Tuning a nanobody against a Solanum pectinesterase inhibitor domain

The surface this nanobody covers is a face of neighbouring helices on a pectinesterase inhibitor domain-containing protein from Solanum. It mixes exposed hydrophobic side chains with charged and polar ones. All structures and outcomes here are computed predictions, with no measurements of binding behind them.

The target sequence is: MSLLKSGSANATATLEYLNQGNPKNASAESRASCFEGYRVASINLNHSIGQFKEKNIPEVAREVVVANGFISTCEEYQIEDATILSSYHYINDICQKVLKQIRNKLL

The starting nanobody is: EVQLQASGGGFVQPGGSLRLSCAASGATFSYSAMGWFRQAPGKEREFVSAISWGSSPRHYYADSVKGRFTISRDNSKNTVYLQMNSLRAEDTATYYCAWFGITADFEPKRYWGQGTQVTVSS

Structure prediction before any mutation:
Amino acid sequence: MSLLKSGSANATATLEYLNQGNPKNASAESRASCFEGYRVASINLNHSIGQFKEKNIPEVAREVVVANGFISTCEEYQIEDATILSSYHYINDICQKVLKQIRNKLL
Amino acid sequence: EVQLQASGGGFVQPGGSLRLSCAASGATFSYSAMGWFRQAPGKEREFVSAISWGSSPRHYYADSVKGRFTISRDNSKNTVYLQMNSLRAEDTATYYCAWFGITADFEPKRYWGQGTQVTVSS
């Protein structure tokens, strides 16, 4: 529960950072693509909070995998920015922890 | 390890249609999503479309292709399709399929296929 909330909050903050035209050293194309990735991640992580409360664990797993996949697409642009890199590692770590926590409920 | 085989690219006139397919093979495919990215010469790779696993899969589209492209998935063949209609010159790119999922030890992973060329020109 707290992991999903933290991941969702971080994804939303990263989305806002990108929406402000950051990082300035990235192309408009890279920022737009990263924005889409974090938008999808934010939506999925936020929705997963309610799904976890309802014990819909297969849906939580799906949403976490989608969120992780979409933030990873931003890494393909190799943007040299501390905020983007920190956000990626933070959310990626959360996604891995959540998947390990729910593993037995999926088997 | 997931291996991705993309096909269906080609040369088409503006306004034409193409259908791309990407077949996935490997050990496990539960809790996955698949999709398409494209890269034109001198440009960065950009997201096109993706579809998630499940009986009620979610569909994702970049704004630039929404309404023109349709993504679908055949779970029995572990294959994703991209129907591309109303093609424009700016759709010219190498199209790469991607797989996002988890391994048997529950680690998130992503894999890329080789690209297939789509050329839209009069």

Numbering runs sequentially along each chain, without an antibody numbering scheme. Each round makes one or more substitutions in the working design, the best nanobody so far, and is judged against it.

Round 1 makes F100Y in CDR3, and the design ranks worse. The binder's Phe100 rests on the target's Gly69 and Thr73. Tyrosine keeps Gly69 but leaves Thr73 for Val65 and Asn68, hydrogen bonding to the latter. The binder's Trp112 also loses its hydrogen bond to target Glu76, so accommodating the hydroxyl may cost more than it returns.

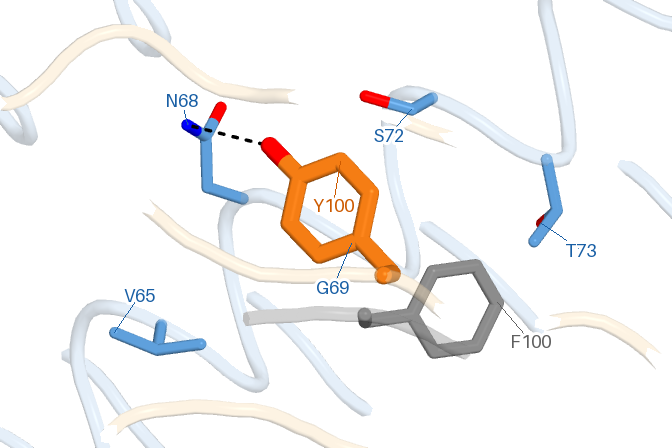
F100Y is shown near target Val65, Asn68, Gly69 and Thr73, with the old side chain gray, the new one orange and the target blue. The close-ups each come from a single predicted structure, whose polar contacts are dashed; the text goes by what most predictions agree on, which may be fewer bonds.

Round 2 tries R110F in CDR3, which is predicted to be tolerated. Arginine hydrogen bonds to the target's Ser72 and forms a salt bridge with its Glu76, whereas phenylalanine lies against Gly69, Ser72 and Thr73. Packing apparently can replace the polar links. With no gain, Arg110 stays.

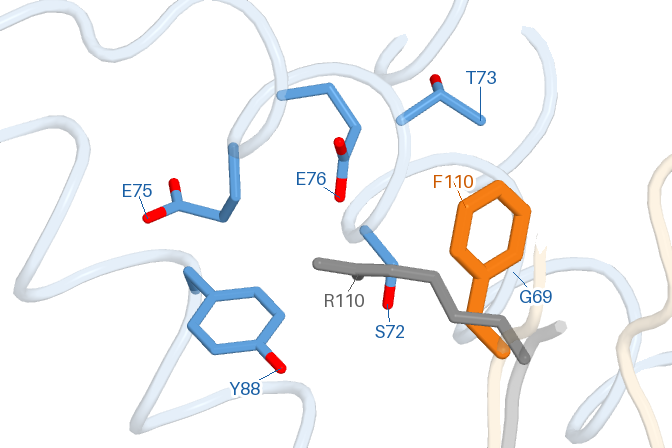
R110F is shown with target Gly69, Ser72, Thr73 and Glu76.

In round 3, Y31L in CDR1 leaves the ranking about level and is not kept. Tyrosine leans on the target's Ala61 and Leu106, while leucine only grazes its Val65 and Leu106. The ring's contacts seem to contribute little.

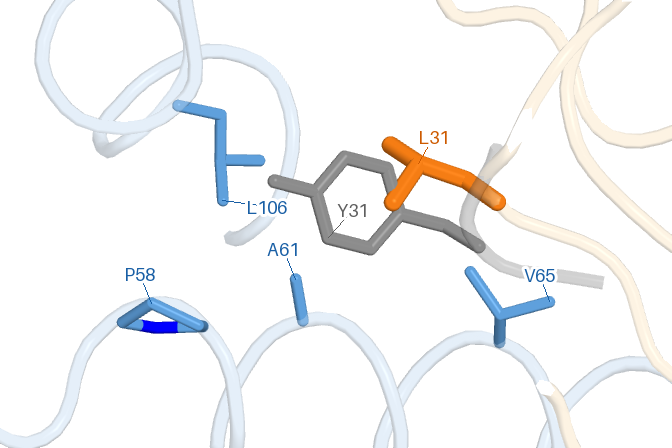
Y31L is shown with target Ala61, Val65 and Leu106.

Round 4 combines R58S in CDR2 with F106N in CDR3, and the pair is predicted to bind far worse. The binder's Arg58 hydrogen bonds to target Asn44 and His47 and pairs with Glu59 and Glu63. Its Phe106 covers target Leu99, Arg103 and Leu106. With small polar residues at both positions, the model cannot place the nanobody reliably, and either loss could be responsible.

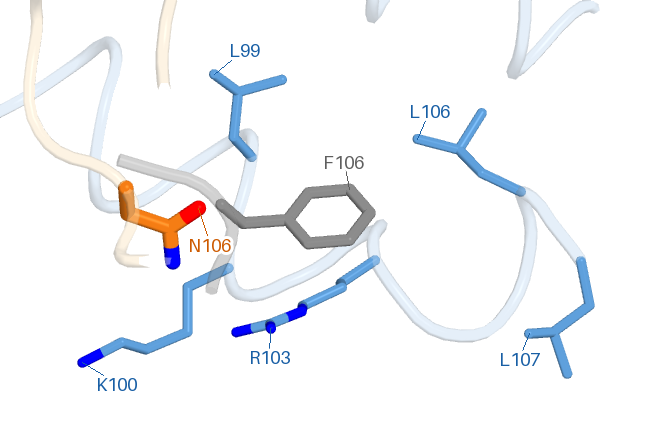
F106N is shown with target Leu99, Arg103 and Leu106.

Round 5 makes F106L, which ranks lower. Leucine touches the target's Lys100 and Arg103 but misses Leu99 and Leu106, and the binder's Pro108 loses Leu99 too. Hydrophobicity alone seems insufficient, perhaps because it takes a broad ring to span this patch.

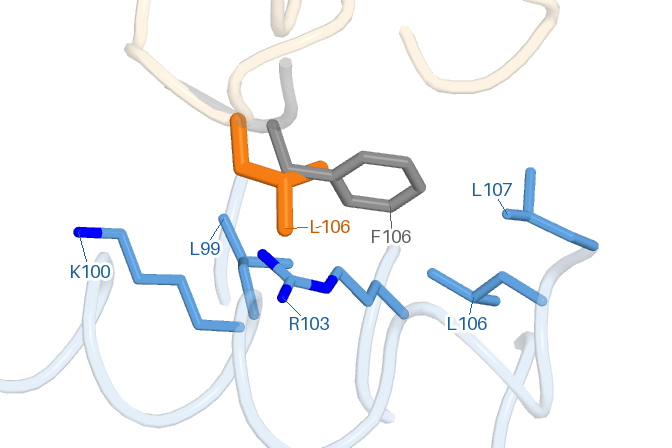
F106L is shown with target Leu99, Lys100, Arg103 and Leu106.

Round 6 pairs I102P with F106I, both in CDR3, and is predicted to be severely damaging. The original residues both contact the target's Leu99, and the variant has no dependable binding pose. Proline may distort the loop and isoleucine may cover too little surface, but their effects cannot be separated.

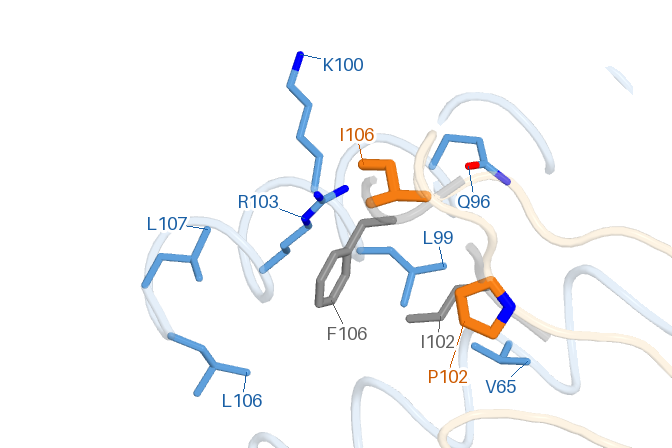
I102P and F106I are shown with target Leu99, Arg103 and Leu106.

With F100I in round 7, the design ranks about the same, and Phe100 stays. Isoleucine holds on to the target's Gly69 while giving up Thr73. Read alongside round 1, this suggests that the position accepts a smaller nonpolar side chain more readily than an added hydroxyl.

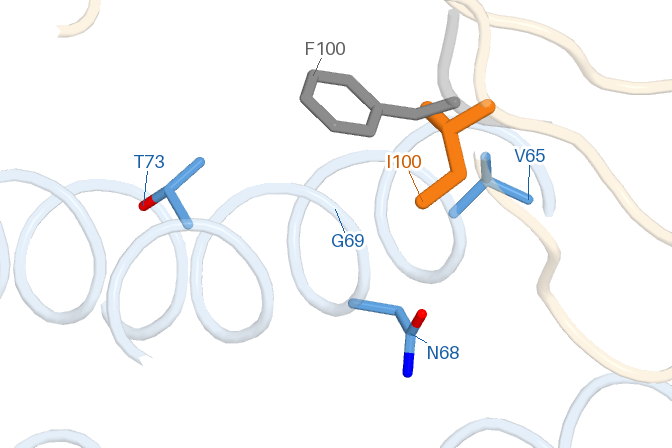
F100I is shown with target Gly69 and Thr73.

Round 8 tests F106H, and the nanobody is predicted to bind worse. Its placement is too uncertain to assign new contacts. Histidine is aromatic, but it is smaller and more polar than phenylalanine, which probably makes it a poor cover for the target's Leu99 and Leu106.

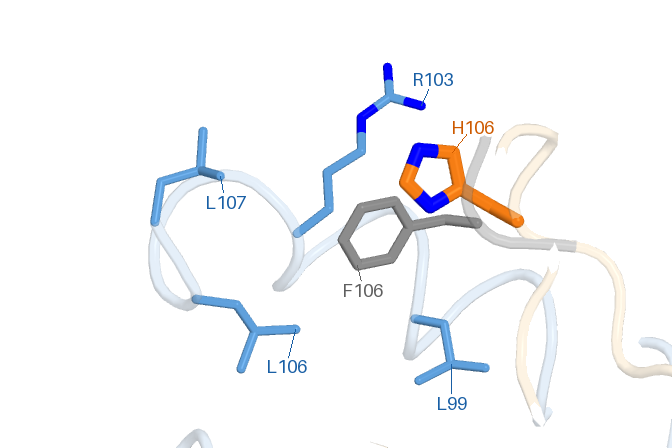
F106H is shown with target Leu99, Arg103 and Leu106.

Round 9 introduces R110H, which ranks better and enters the working design. Arginine's links to target Ser72 and its salt bridge to Glu76 give way to a hydrogen bond with Glu76. The contacts alone do not explain the gain, though a compact ring may be easier to seat here than a long, flexible chain.

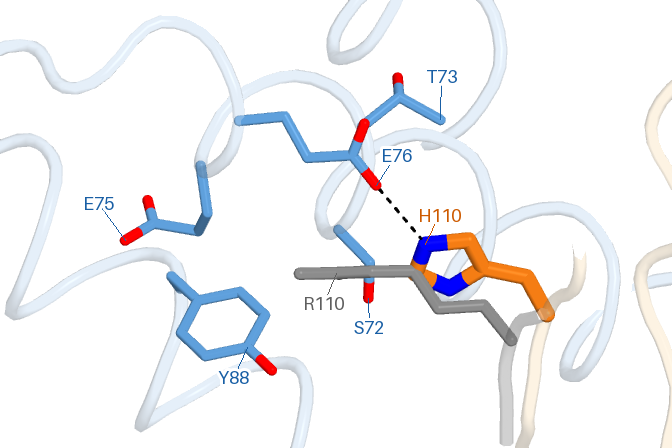
R110H is shown with target Ser72, Thr73 and Glu76.

In round 10, S55P in CDR2 is predicted to be advantageous and is carried forward. Serine has no consistent partner, and proline only brushes the target's Arg62. The binder's Arg58 even loses its salt bridge to target Glu59. Since proline restricts the backbone, the benefit may come from a steadier loop.

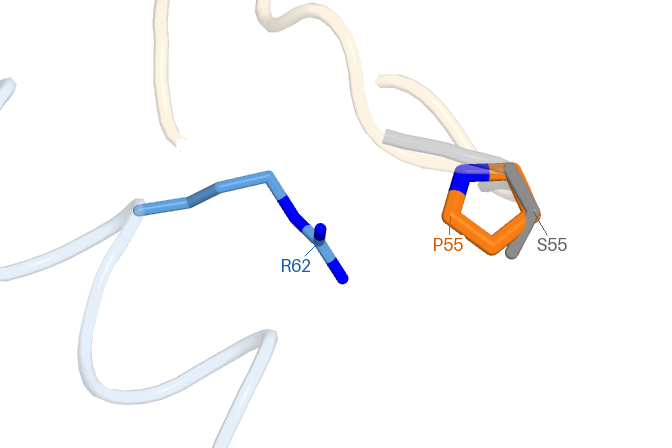
S55P is shown with target Arg62.

Round 11 makes H110N, and the design ranks lower, so histidine stays. The hydrogen bond to target Glu76 disappears, and asparagine barely reaches Gly69 and Ser72. New contacts elsewhere, including a salt bridge from the binder's Arg45 to Glu76, do not compensate. Arginine, phenylalanine and histidine all engage this helix, so asparagine may simply be too small.

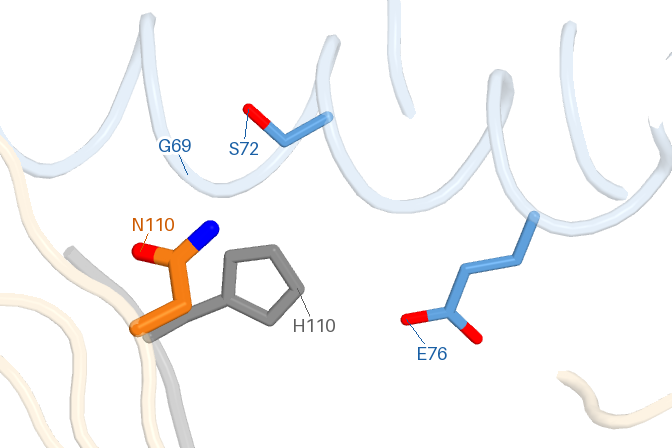
H110N is shown with target Gly69, Ser72 and Glu76.

Round 12 joins Y31K to F100Y, and the result ranks far worse. In the working design, Tyr31 lies against target Pro58, Ala61, Arg62 and Leu106, and Phe100 against Gly69, Phe70 and Thr73. The variant yields no trustworthy pose. F100Y was already unfavorable alone, and lysine near the target's Arg62 may add repulsion.

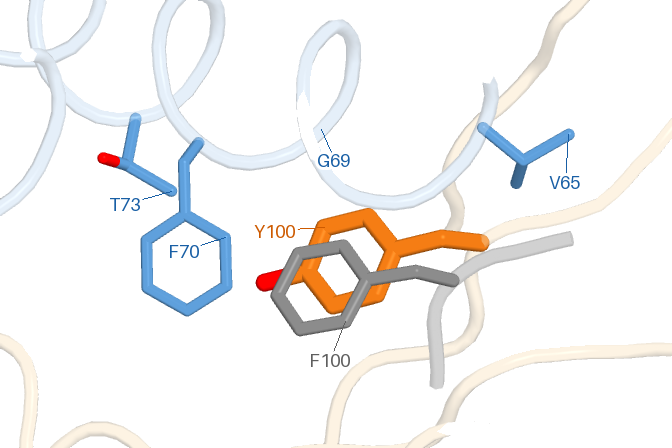
F100Y is shown with target Gly69, Phe70 and Thr73.

Round 13 makes R58S with I102Y, a combination predicted to be strongly damaging. Serine gives up arginine's links to target His47 and Glu63 and scarcely reaches Glu59. Tyrosine keeps isoleucine's contact with target Leu99 and adds Val65. The lost charge pairing is a plausible cause, although the bulkier tyrosine could also shift the fit.

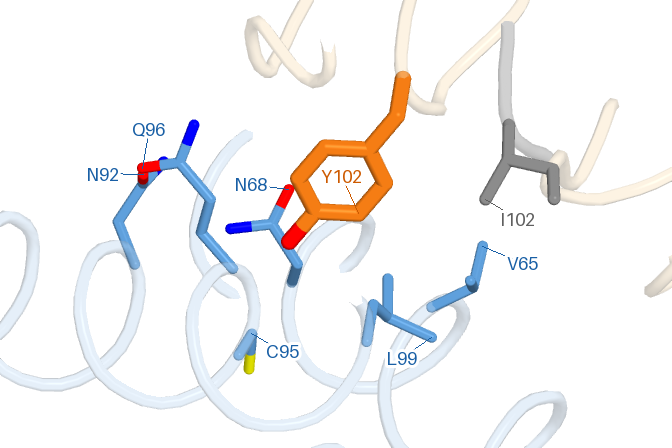
I102Y is shown with target Val65, Asn68 and Leu99.

In round 14, S30T in CDR1 and K109L in CDR3 together rank higher, and both join the working design. Neither original residue holds a steady contact. The binder's Thr30 now makes a backbone hydrogen bond with target Arg62, while Leu109 remains without a partner. Elsewhere, the binder's Arg45 pairs with target Glu76 and its His110 hydrogen bonds to target Asn68. The interface may have settled differently, but neither substitution can be credited alone.

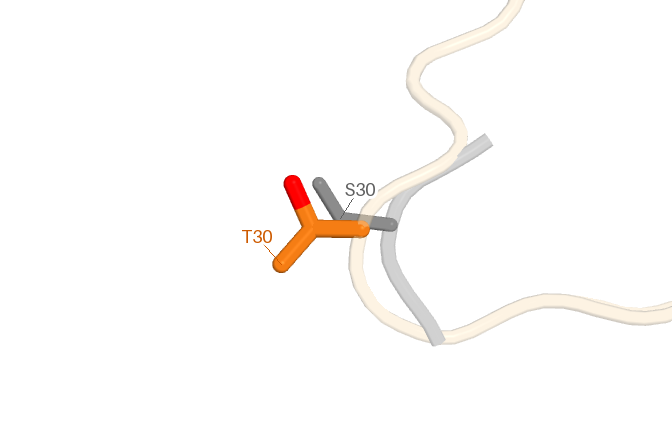
S30T is shown, with no target residue close enough to be drawn.

Round 15 couples Y31R with F106L and is predicted to bind far worse. Tyr31 had been touching target Pro58, Ala61 and Arg62, and Phe106 its usual patch around target Leu99. The variant cannot be positioned with confidence. F106L already ranked lower by itself, and a positive charge near the target's Arg62 may compound the problem.

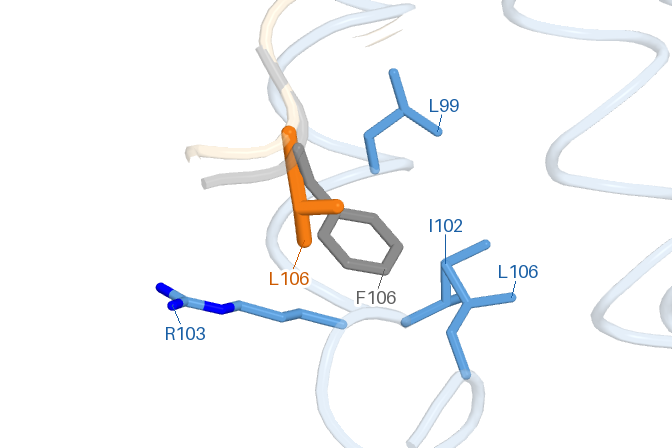
F106L is shown with target Leu99, Arg103 and Leu106.

Round 16 makes E107T in CDR3, which is predicted to be neutral and is not kept. Neither side chain contacts the target steadily. The binder's His110 switches its hydrogen bond from target Asn68 back to Glu76, suggesting that either partner can serve.

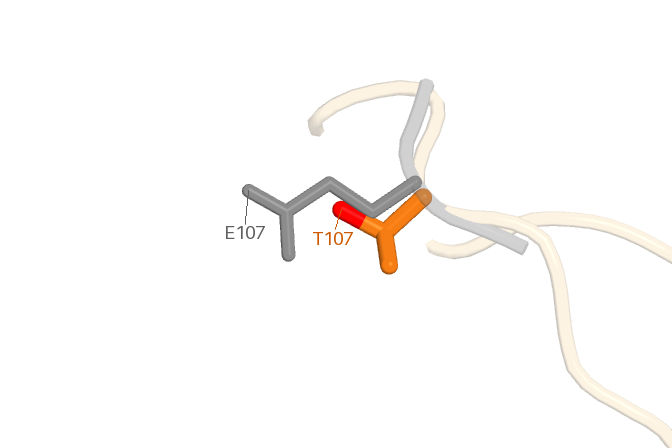
E107T is shown, with no target residue close enough to be drawn.

The best design is therefore the one from round 14, carrying S30T, S55P, K109L and R110H. It ranks far better than the start, and its modelled interface is confident.

Its sequence is: EVQLQASGGGFVQPGGSLRLSCAASGATFTYSAMGWFRQAPGKEREFVSAISWGPSPRHYYADSVKGRFTISRDNSKNTVYLQMNSLRAEDTATYYCAWFGITADFEPLHYWGQGTQVTVSS

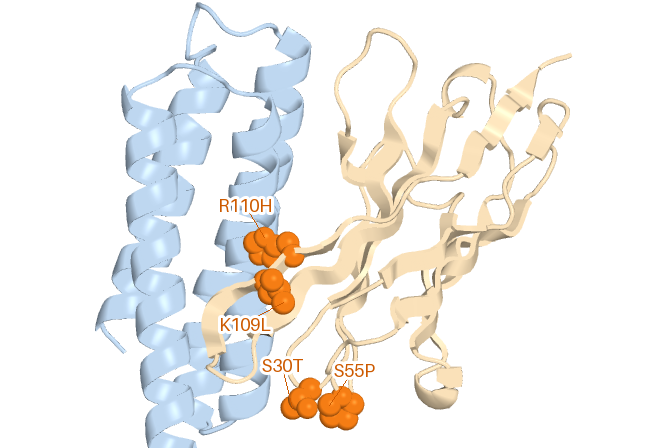
The whole complex is shown with the target pale blue, the binder pale orange and the side chains that differ from the start as orange spheres.

For this target, the predictions most clearly favor phenylalanine at binder position 106, covering target Leu99, Arg103 and Leu106, with the binder's Ile102 and Pro108 also meeting Leu99. They favor a nonpolar residue at 100 over target Gly69, histidine at 110 within reach of target Asn68 or Glu76, proline at 55, and Thr30 together with Leu109. Arg58, facing target His47 and Glu63, looks worth keeping, though it was never changed alone. The untested framework also carries part of the interface, with Phe37, Phe47 and Ala50 gathered around target Phe70, and Glu44 and Arg45 against target Tyr77.

The predictions argue against smaller or more polar residues at binder position 106, tyrosine at 100 and asparagine at 110. Position 31 accepts leucine, while lysine and arginine there are suspect only on the evidence of paired substitutions, as are proline and tyrosine at 102.